# Reading a minibinder's interface with a fungal beta-helix protein

The target is a Pel9A-like right-handed beta-helix domain-containing protein from Colletotrichum, and the sequence shown may be just one domain of it.

Target sequence: MIPSKSSPPPLALLALLLSGAYHTTARDIFVSPAGTGTGTLDAPYGSIQSAVGAAVAGDTIFLRGGTYAPTANIQIAKSGTRTQPITARAYPGEKVIVDGENMPGLTNGPYGIYARDASHNTYANISTHDNYETGFQLEGASSNNTVANLDSYRNRDPRKNGESADGFACKSGSGEGNVLRNARLWDNVDDGLDLFMFGSAVVLEEVYAWGNG

Starting 67-residue minibinder: MSEEERKPRLKEVFLKGLTLVIVIENVKDIEELMRFVEENKEEIKEIKKKYEGQAKNVVRLGERPEE

The predicted pose of the binder on its target:
């Protein structure tokens, strides 16, 4: 007796597996200042950089509330897509602070949150302060990014008394569709907002600057 | 200066590229800047409308009191 092997045809099984693979790329990734895990709700990452490294298009990085005090800047070179953006945001109702005090002071940087050649990303509800040079910088070939509900303050440049330290910058490149929305930029030693040498318009909505310079 | 002259008030409005900069003087901190803008939102809306064909963006800039 020959066993029947036609119940799941090979092509139908392959299509199901491929469909499942395509549907598994969007997920929620969790980070907590005290985290020691691998990015789940119950076992969050302990560093924002680890979550950035794990993220792919369509993922959401939820930053649990508290103060993150990284010893290196947060470097982002990952991109979402138009229909599947990467989002990094505070967990709803929680206050997220990035304290740059312990980052190394480098010539030209390192910038607190530094996104270079990164597109289709959303960053929301983050406070950052005391970074070396700019608190939040978009740079290079970066397009269709949204930075929303940003507080960025007391950023400094210890080599030059913070003469190059901005609150938010989008510079040294080009890319359409970048938005800064609901931003408060204060007590930065250089500028609150710097768009120098960026070849594309940046949309500014509800931007407040005070005490910079 | 009198206390009226030291209160937050609209100082100037100018274009820097395609960005309209609305400058408010005698502002002690970022929260006072935001409060002034909310309390004067109709005046600020009229300013934005006046420049709407020339500006794509608006920044609200607070200056510390002189002294």
């Amino acid at each position: 007796m020959i066993p029947s092997k036609s119940s799941p045809p090979p092509l139908a099984l392959l299509a199901l597996l491929l469909s499942g693979a395509y549907h598994t790329t969007a997920r929620d990734i969790f980070v907590s200042p005290a985290g020691t895990g691998t990015g789940t709700l119950d076992a969050p990452y302990g560093s924002i950089q680890s979550a950035v490294g794990a993220a792919v298009a369509g993922d959401t990085i939820f930053l649990r509330g508290g103060t993150y005090a990284p010893t290196a800047n947060i470097q982002i070179a990952k991109s979402g897509t138009r229909t599947q953006p990467i989002t990094a945001r505070a967990y709803p109702g929680e206050k997220v602070i990035v304290d740059g005090e312990n980052m190394p002071g480098l010539t030209n940087g390192p910038y607190g949150i530094y996104a270079r050649d990164a597109s289709h990303n959303t960053y929301a509800n983050i406070s950052t302060h005391d970074n070396y040079e700019t608190g939040f910088q978009l740079e290079g070939a970066s397009s269709n990014n949204t930075v929303a509900n940003l507080d960025s303050y007391r950023n400094r440049d210890p080599r030059k008394n913070g003469e190059s330290a901005d609150g938010f910058a989008c510079k040294s490149g080009s890319g359409e569709g970048n938005v800064l929305r609901n931003a408060r930029l204060w007590d930065n030693v250089d500028d609150g907002l710097d768009l120098f040498m960026f070849g594309s318009a940046v949309v500014l909505e509800e931007v407040y600057a005070w005490g910079n310079g | 200066m009198s206390e009226e002259e030291r209160k937050p008030r609209l100082k100037e409005v100018f274009l820097k590229g395609l960005t309209l900069v609305i400058v408010i003087e005698n502002v002690k901190d970022i929260e006072e800047l935001m409060r002034f803008v909310e309390e004067n939102k109709e005046e600020i809306k009229e300013i934005k409308k006046k420049y709407e064909g020339q500006a794509k963006n608006v920044v609200r800039l607070g200056e510390r009191p002189e002294e």

The site centres on the target's stretch from V202 to G211, with R184, W186 and D187 alongside. The binder's third strand pairs with this stretch, while its first helix lies over the side chains of R184, W186, Y208 and W210.

All structures and binding effects here are computed estimates that only experiments could confirm. Every mutation is in the binder, and each mutant is built on and compared with the running best, initially the starting design.

## Around the target's aromatic patch

Problem: Would D29M with E63D make the binder better?

Solution: Probably not; predicted binding is far worse. The binder's D29, in a loop, and E63, in the third strand, only graze the target's W210. One mutation removes a charge and the other shortens an acidic side chain. The mutant cannot be placed reliably on the target, and such faint original contacts do not explain why.

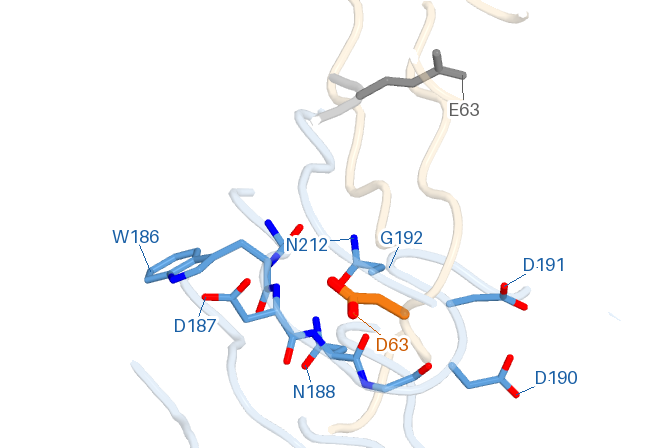
E63D near the target's W186, D187 and N188, with the mutant laid onto the earlier pose: old side chain gray, new one orange, target residues blue. Here and below, any dashes link polar atoms that lie close in one sampled model; the discussion ignores those that don't recur across predictions.

Problem: Categorise M34Y with L61Y: affinity-enhancing, affinity-reducing, or affinity-neutral.

Solution: Strongly affinity-reducing, by prediction. In the helix, M34 rests against the target's R184 and Y208, whereas Y34 keeps only Y208. In the strand, Y61 largely loses the contact that L61 makes with the target's A209. Rigid rings may fit less readily than flexible aliphatic chains, though either mutation could be responsible.

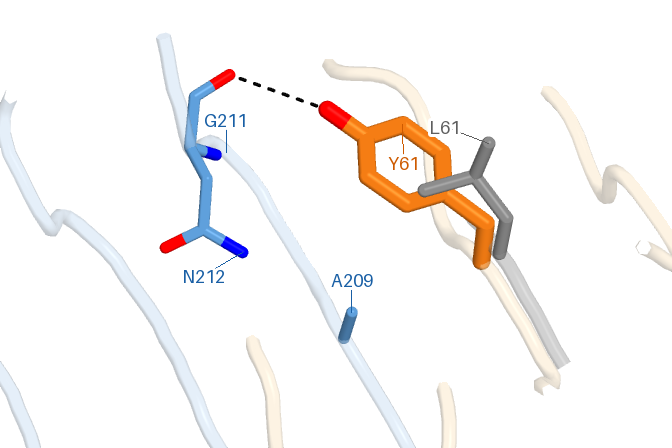
L61Y beside the target's A209, G211 and N212.

## Along the paired strands

Problem: Does N57S leave the predicted binding affinity intact?

Solution: No, predicted affinity actually increases. Like asparagine, serine at this strand position hydrogen-bonds to the backbone of the target's V202 and L204. It gives up contact with V203, but the binder's neighbouring V58 gains a backbone hydrogen bond with L204. The smaller polar side chain plausibly lets the strands close together. N57S is carried forward in the new running best.

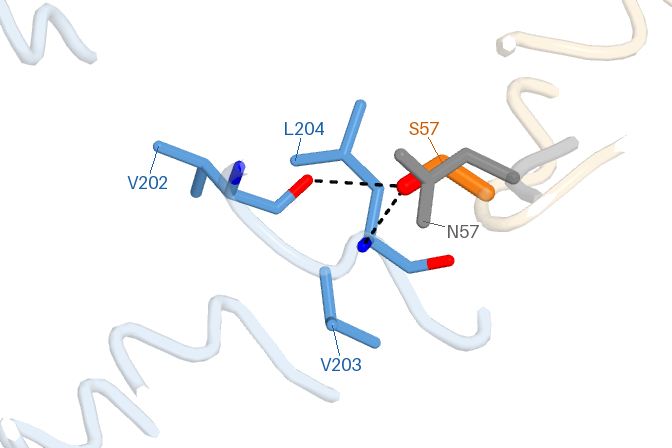
N57S beside the target's V202, V203 and L204.

Problem: Would S57Y with L61F make the binder better?

Solution: Probably not; it looks far worse. Y57 leans on the target's V203 but lacks serine's hydrogen bonds to V202 and L204. F61 only brushes A209, and the binder's R60 stops packing against the target's E206. Losing the polar anchor is a likely cost, although the second ring may contribute.

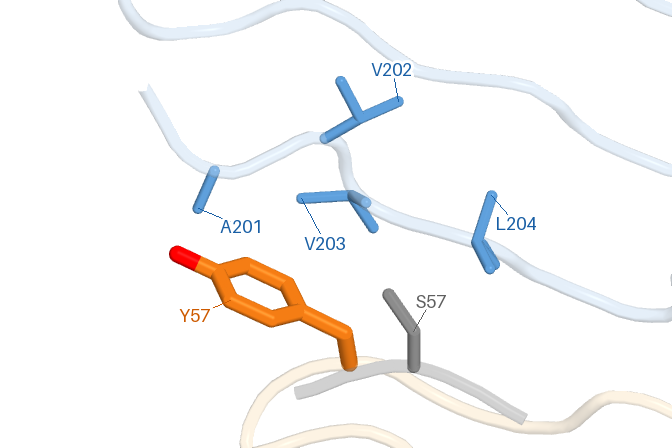
S57Y beside the target's V202, V203 and L204.

Problem: Is D29T with V59A affinity-enhancing, affinity-reducing, or affinity-neutral?

Solution: Affinity-reducing, with a large computed loss. The binder's V59 sits against the target's V207, while D29 is peripheral, and the mutant has no dependable bound arrangement. Alanine offers less hydrophobic surface and favors strands less than valine, which makes it a reasonable suspect without clearing D29T.

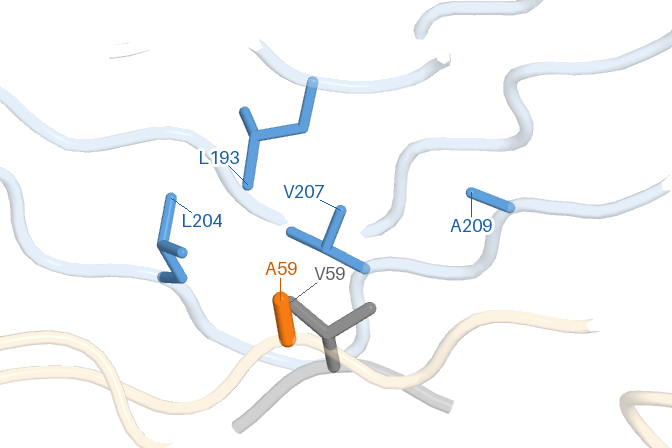
V59A among the target's L193, L204, V207 and A209.

## Where helix and strand flank Y208

Problem: Does L33A with K48R preserve predicted affinity?

Solution: No, it is expected to drop sharply. Both positions lie in the helix. L33 covers part of the target's Y208, which alanine scarcely reaches, and residue 48 remains at the fringe of E206 as either lysine or arginine. The binder's I30 gains contact with W210, but this apparently cannot compensate for what the pair costs.

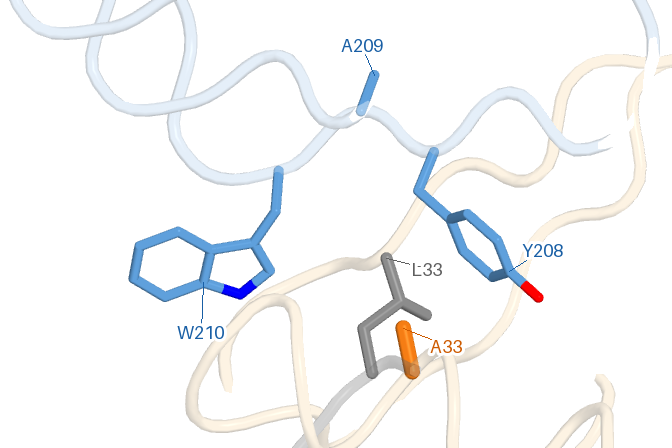
L33A facing the target's Y208, A209 and W210.

Problem: Would S57L with R60Y improve the binder?

Solution: Probably not; modelled binding is much poorer. L57 still touches the target's L204, but its side chain cannot hydrogen-bond. Y60 keeps the backbone pairing with V207 and A209 and the contact with Y208, while giving up arginine's salt bridge to E206. The causes are entangled, but this mutant shares with the S57Y one the loss of hydrogen bonds at 57.

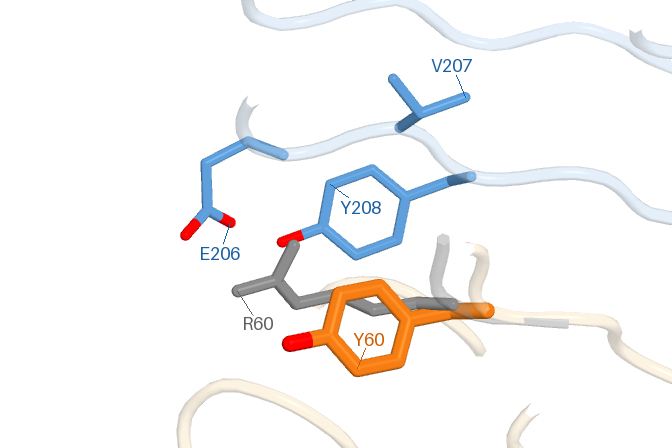
R60Y beside the target's E206, V207 and Y208.

Problem: Categorise the effect of D29W with I30K on affinity.

Solution: The prediction is strongly affinity-reducing. The binder's I30 nestles against the target's R184, W186 and Y208. Lysine would bring a positive charge to this largely aromatic surface, close to an arginine, while tryptophan adds bulk to the adjoining loop. No trustworthy complex emerges, so these explanations remain inferences.

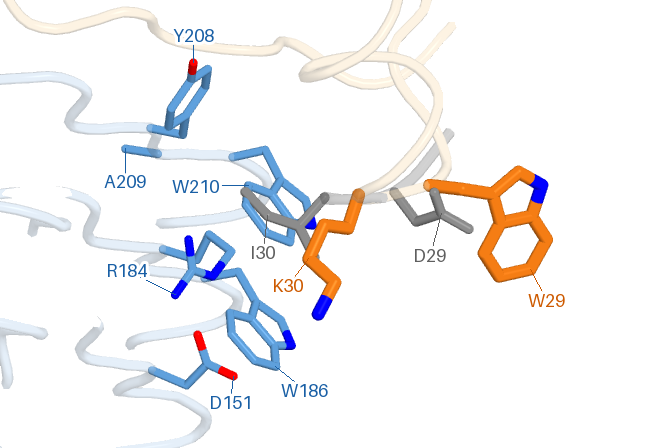
I30K and D29W near the target's R184, W186, Y208 and W210.

Problem: Does I30V with G62A leave affinity intact?

Solution: No, predicted affinity falls steeply, and the binder's placement becomes uncertain. Valine trims a carbon from the helix residue that meets R184, W186 and Y208. Alanine adds one where the binder's G62 pairs with the backbone of the target's A209. Both are small changes, suggesting that at least one position has a demanding fit.

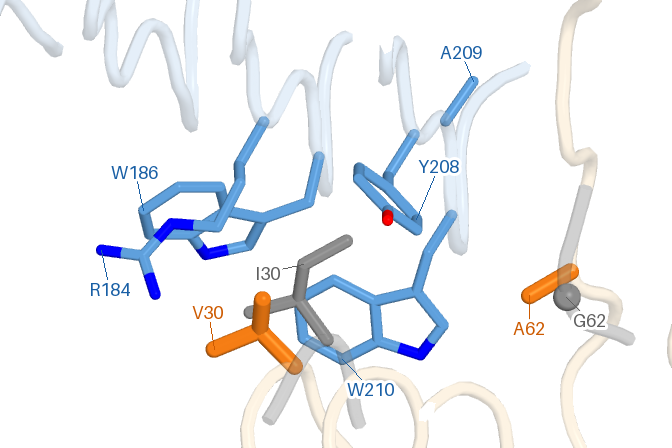
I30V and G62A near the target's W186, Y208, A209 and W210.

Problem: Would L33A with V37L make the binder better?

Solution: Probably not; it looks far worse. The binder's L33 and V37, a helical turn apart, both contact the target's Y208. Shrinking one and enlarging the other leaves no well-defined complex. L33A now appears in two much poorer mutants, which casts suspicion on it, though it is never tested alone.

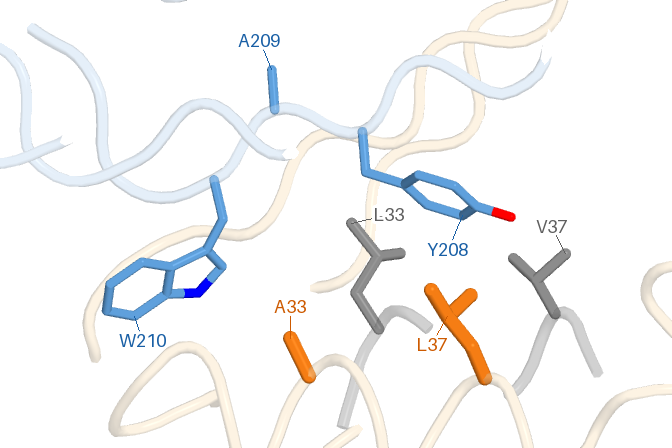
L33A and V37L near the target's Y208, A209 and W210.

## From E206 to W210

Problem: Is D29S with R60E affinity-enhancing, affinity-reducing, or affinity-neutral?

Solution: Affinity-enhancing, as modelled. S29 skims the target's W210 just as aspartate does. E60 retains the backbone hydrogen bonds to V207 and A209 and the contact with Y208, but loses the salt bridge to E206. That bridge is evidently dispensable, although the contacts do not account for the gain. Both mutations join the running best.

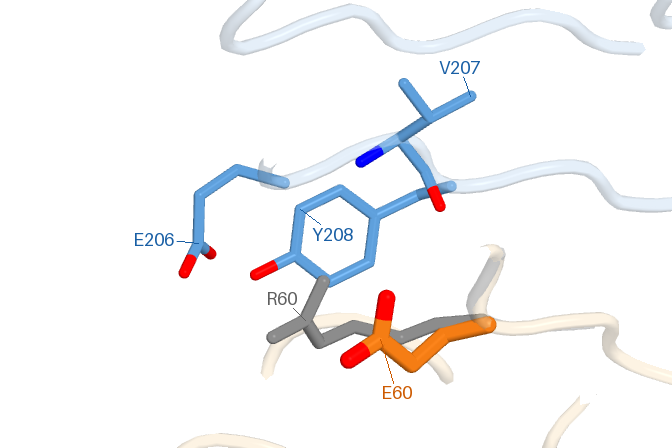
R60E beside the target's E206, V207 and Y208.

Problem: Does E60I with L61I leave affinity intact?

Solution: No, computed affinity actually rises. I60 preserves the backbone pairing and the contact with the target's Y208, while I61 only grazes A209. The binder's I30 and L33 stop packing against Y208, and R64 against G211, so added contacts are not the explanation. Beta-branched isoleucines may steady the strand, and I60 removes a negative charge near the target's E206. The pair is carried forward in the running best.

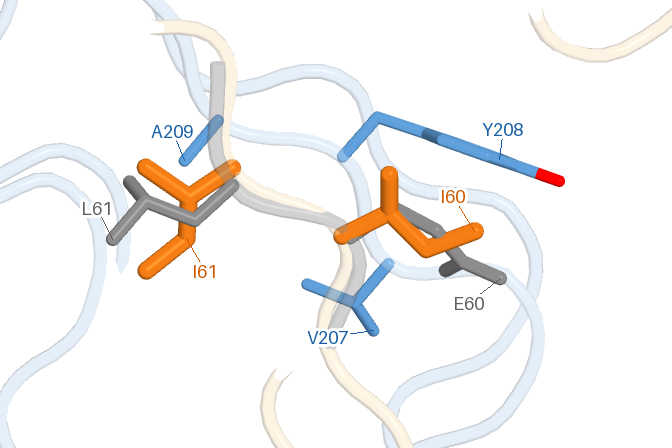
E60I and L61I along the target's V207, Y208 and A209.

Problem: Would L33F with G62H make the binder better?

Solution: Probably not; predicted binding is far weaker. F33 presses on the target's Y208, A209 and W210, which leucine by now only brushes. H62 keeps the backbone pairing with A209 and adds packing and a hydrogen bond to W210. However, the binder's V27 and R64 lose their packing against W210, and R64 its salt bridge to D187. The new rings seem to displace more useful contacts than they supply.

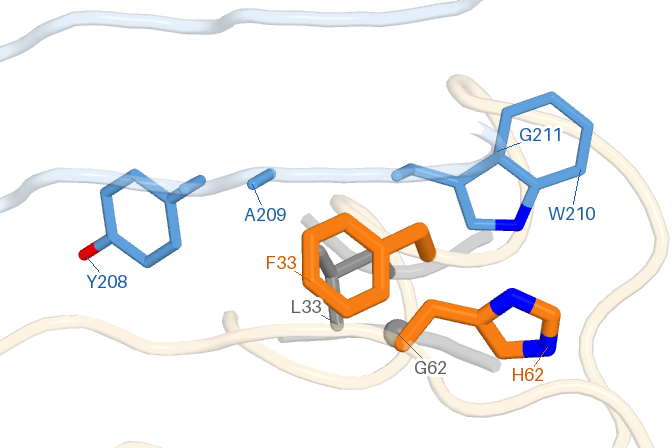
G62H and L33F around the target's Y208, A209, W210 and G211.

Problem: Categorise L18D with S29D: affinity-enhancing, affinity-reducing, or affinity-neutral.

Solution: Affinity-neutral, by prediction, so the running best stands. The binder's loop position 18 has no lasting target contact as either residue, and position 29 stays at the margin of W210. Since aspartate returns at little apparent cost, R60E may have driven the earlier gain, though L18D clouds the comparison.

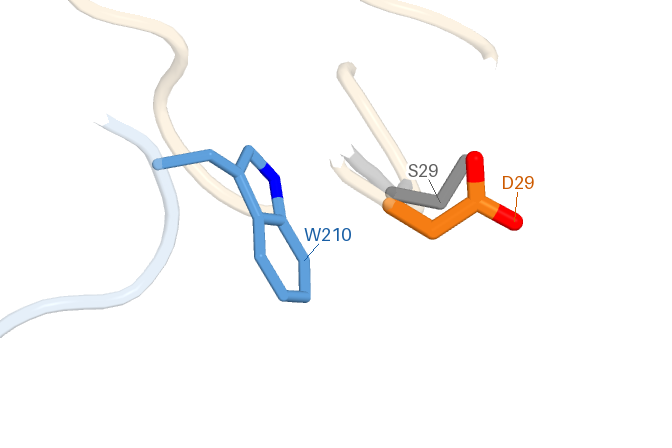
S29D beside the target's W210.

Problem: Does I61K leave affinity intact?

Solution: Yes, predicted affinity is about the same, and the running best keeps I61. Lysine, like isoleucine, makes only glancing contact with the target's A209, while the binder's R64 regains contact with G211. Position 61 therefore seems to need neither a hydrophobic nor a beta-branched side chain.

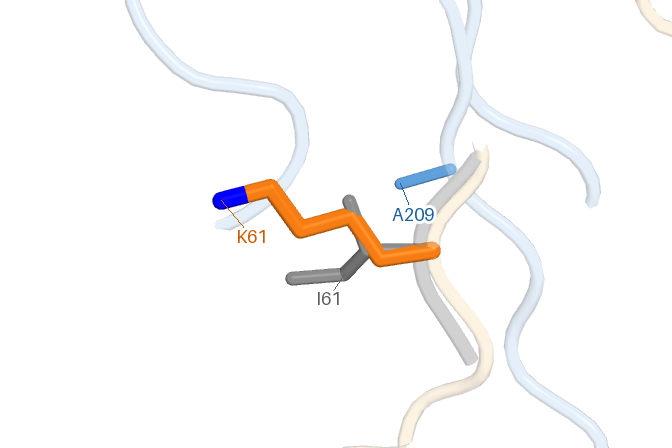
I61K beside the target's A209.

## The whole interface

The overall best design carries D29S, N57S, R60I and L61I. It is predicted to bind far better than the start, with a confidently modelled interface.

Final sequence: MSEEERKPRLKEVFLKGLTLVIVIENVKSIEELMRFVEENKEEIKEIKKKYEGQAKSVVIIGERPEE

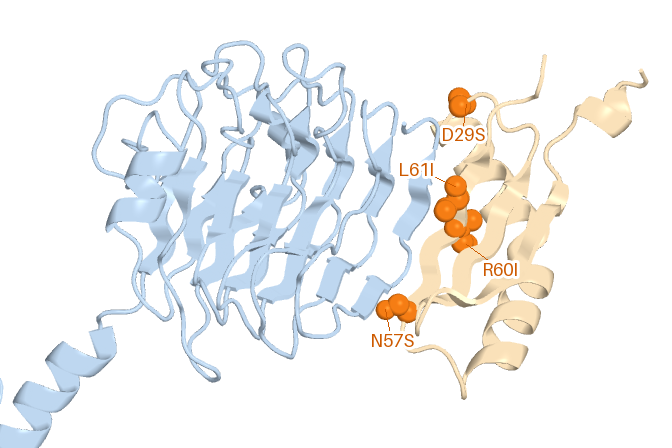
The final complex, with the target pale blue, the binder pale orange and the side chains that differ from the start as orange spheres.

The predictions favor a binder strand whose backbone pairs with the target's L204, V207 and A209 through positions 58, 60 and 62. They favor small, polar serine at 57 to hydrogen-bond with V202 and L204, valine at 59 against L204 and V207, and isoleucine at 60 against Y208. Position 60 needs no salt bridge to the target's E206, which pairs with the binder's K48 in the final model.

Beside the strand, they favor keeping the binder's aliphatic I30, M34 and V37 over the target's R184, W186 and Y208. They also favor leucine at 33 and glycine at 62, with V27 and R64 against W210 and R64 bridging to D187. Position 61 accepts lysine, and 29 appears to accept serine or aspartate.

The changes to avoid, on evidence from paired mutations, are large hydrophobic residues at 57, aromatic rings at 33, 34, 61 or 62, a positive charge at 30, and smaller side chains at 30, 33 or 59.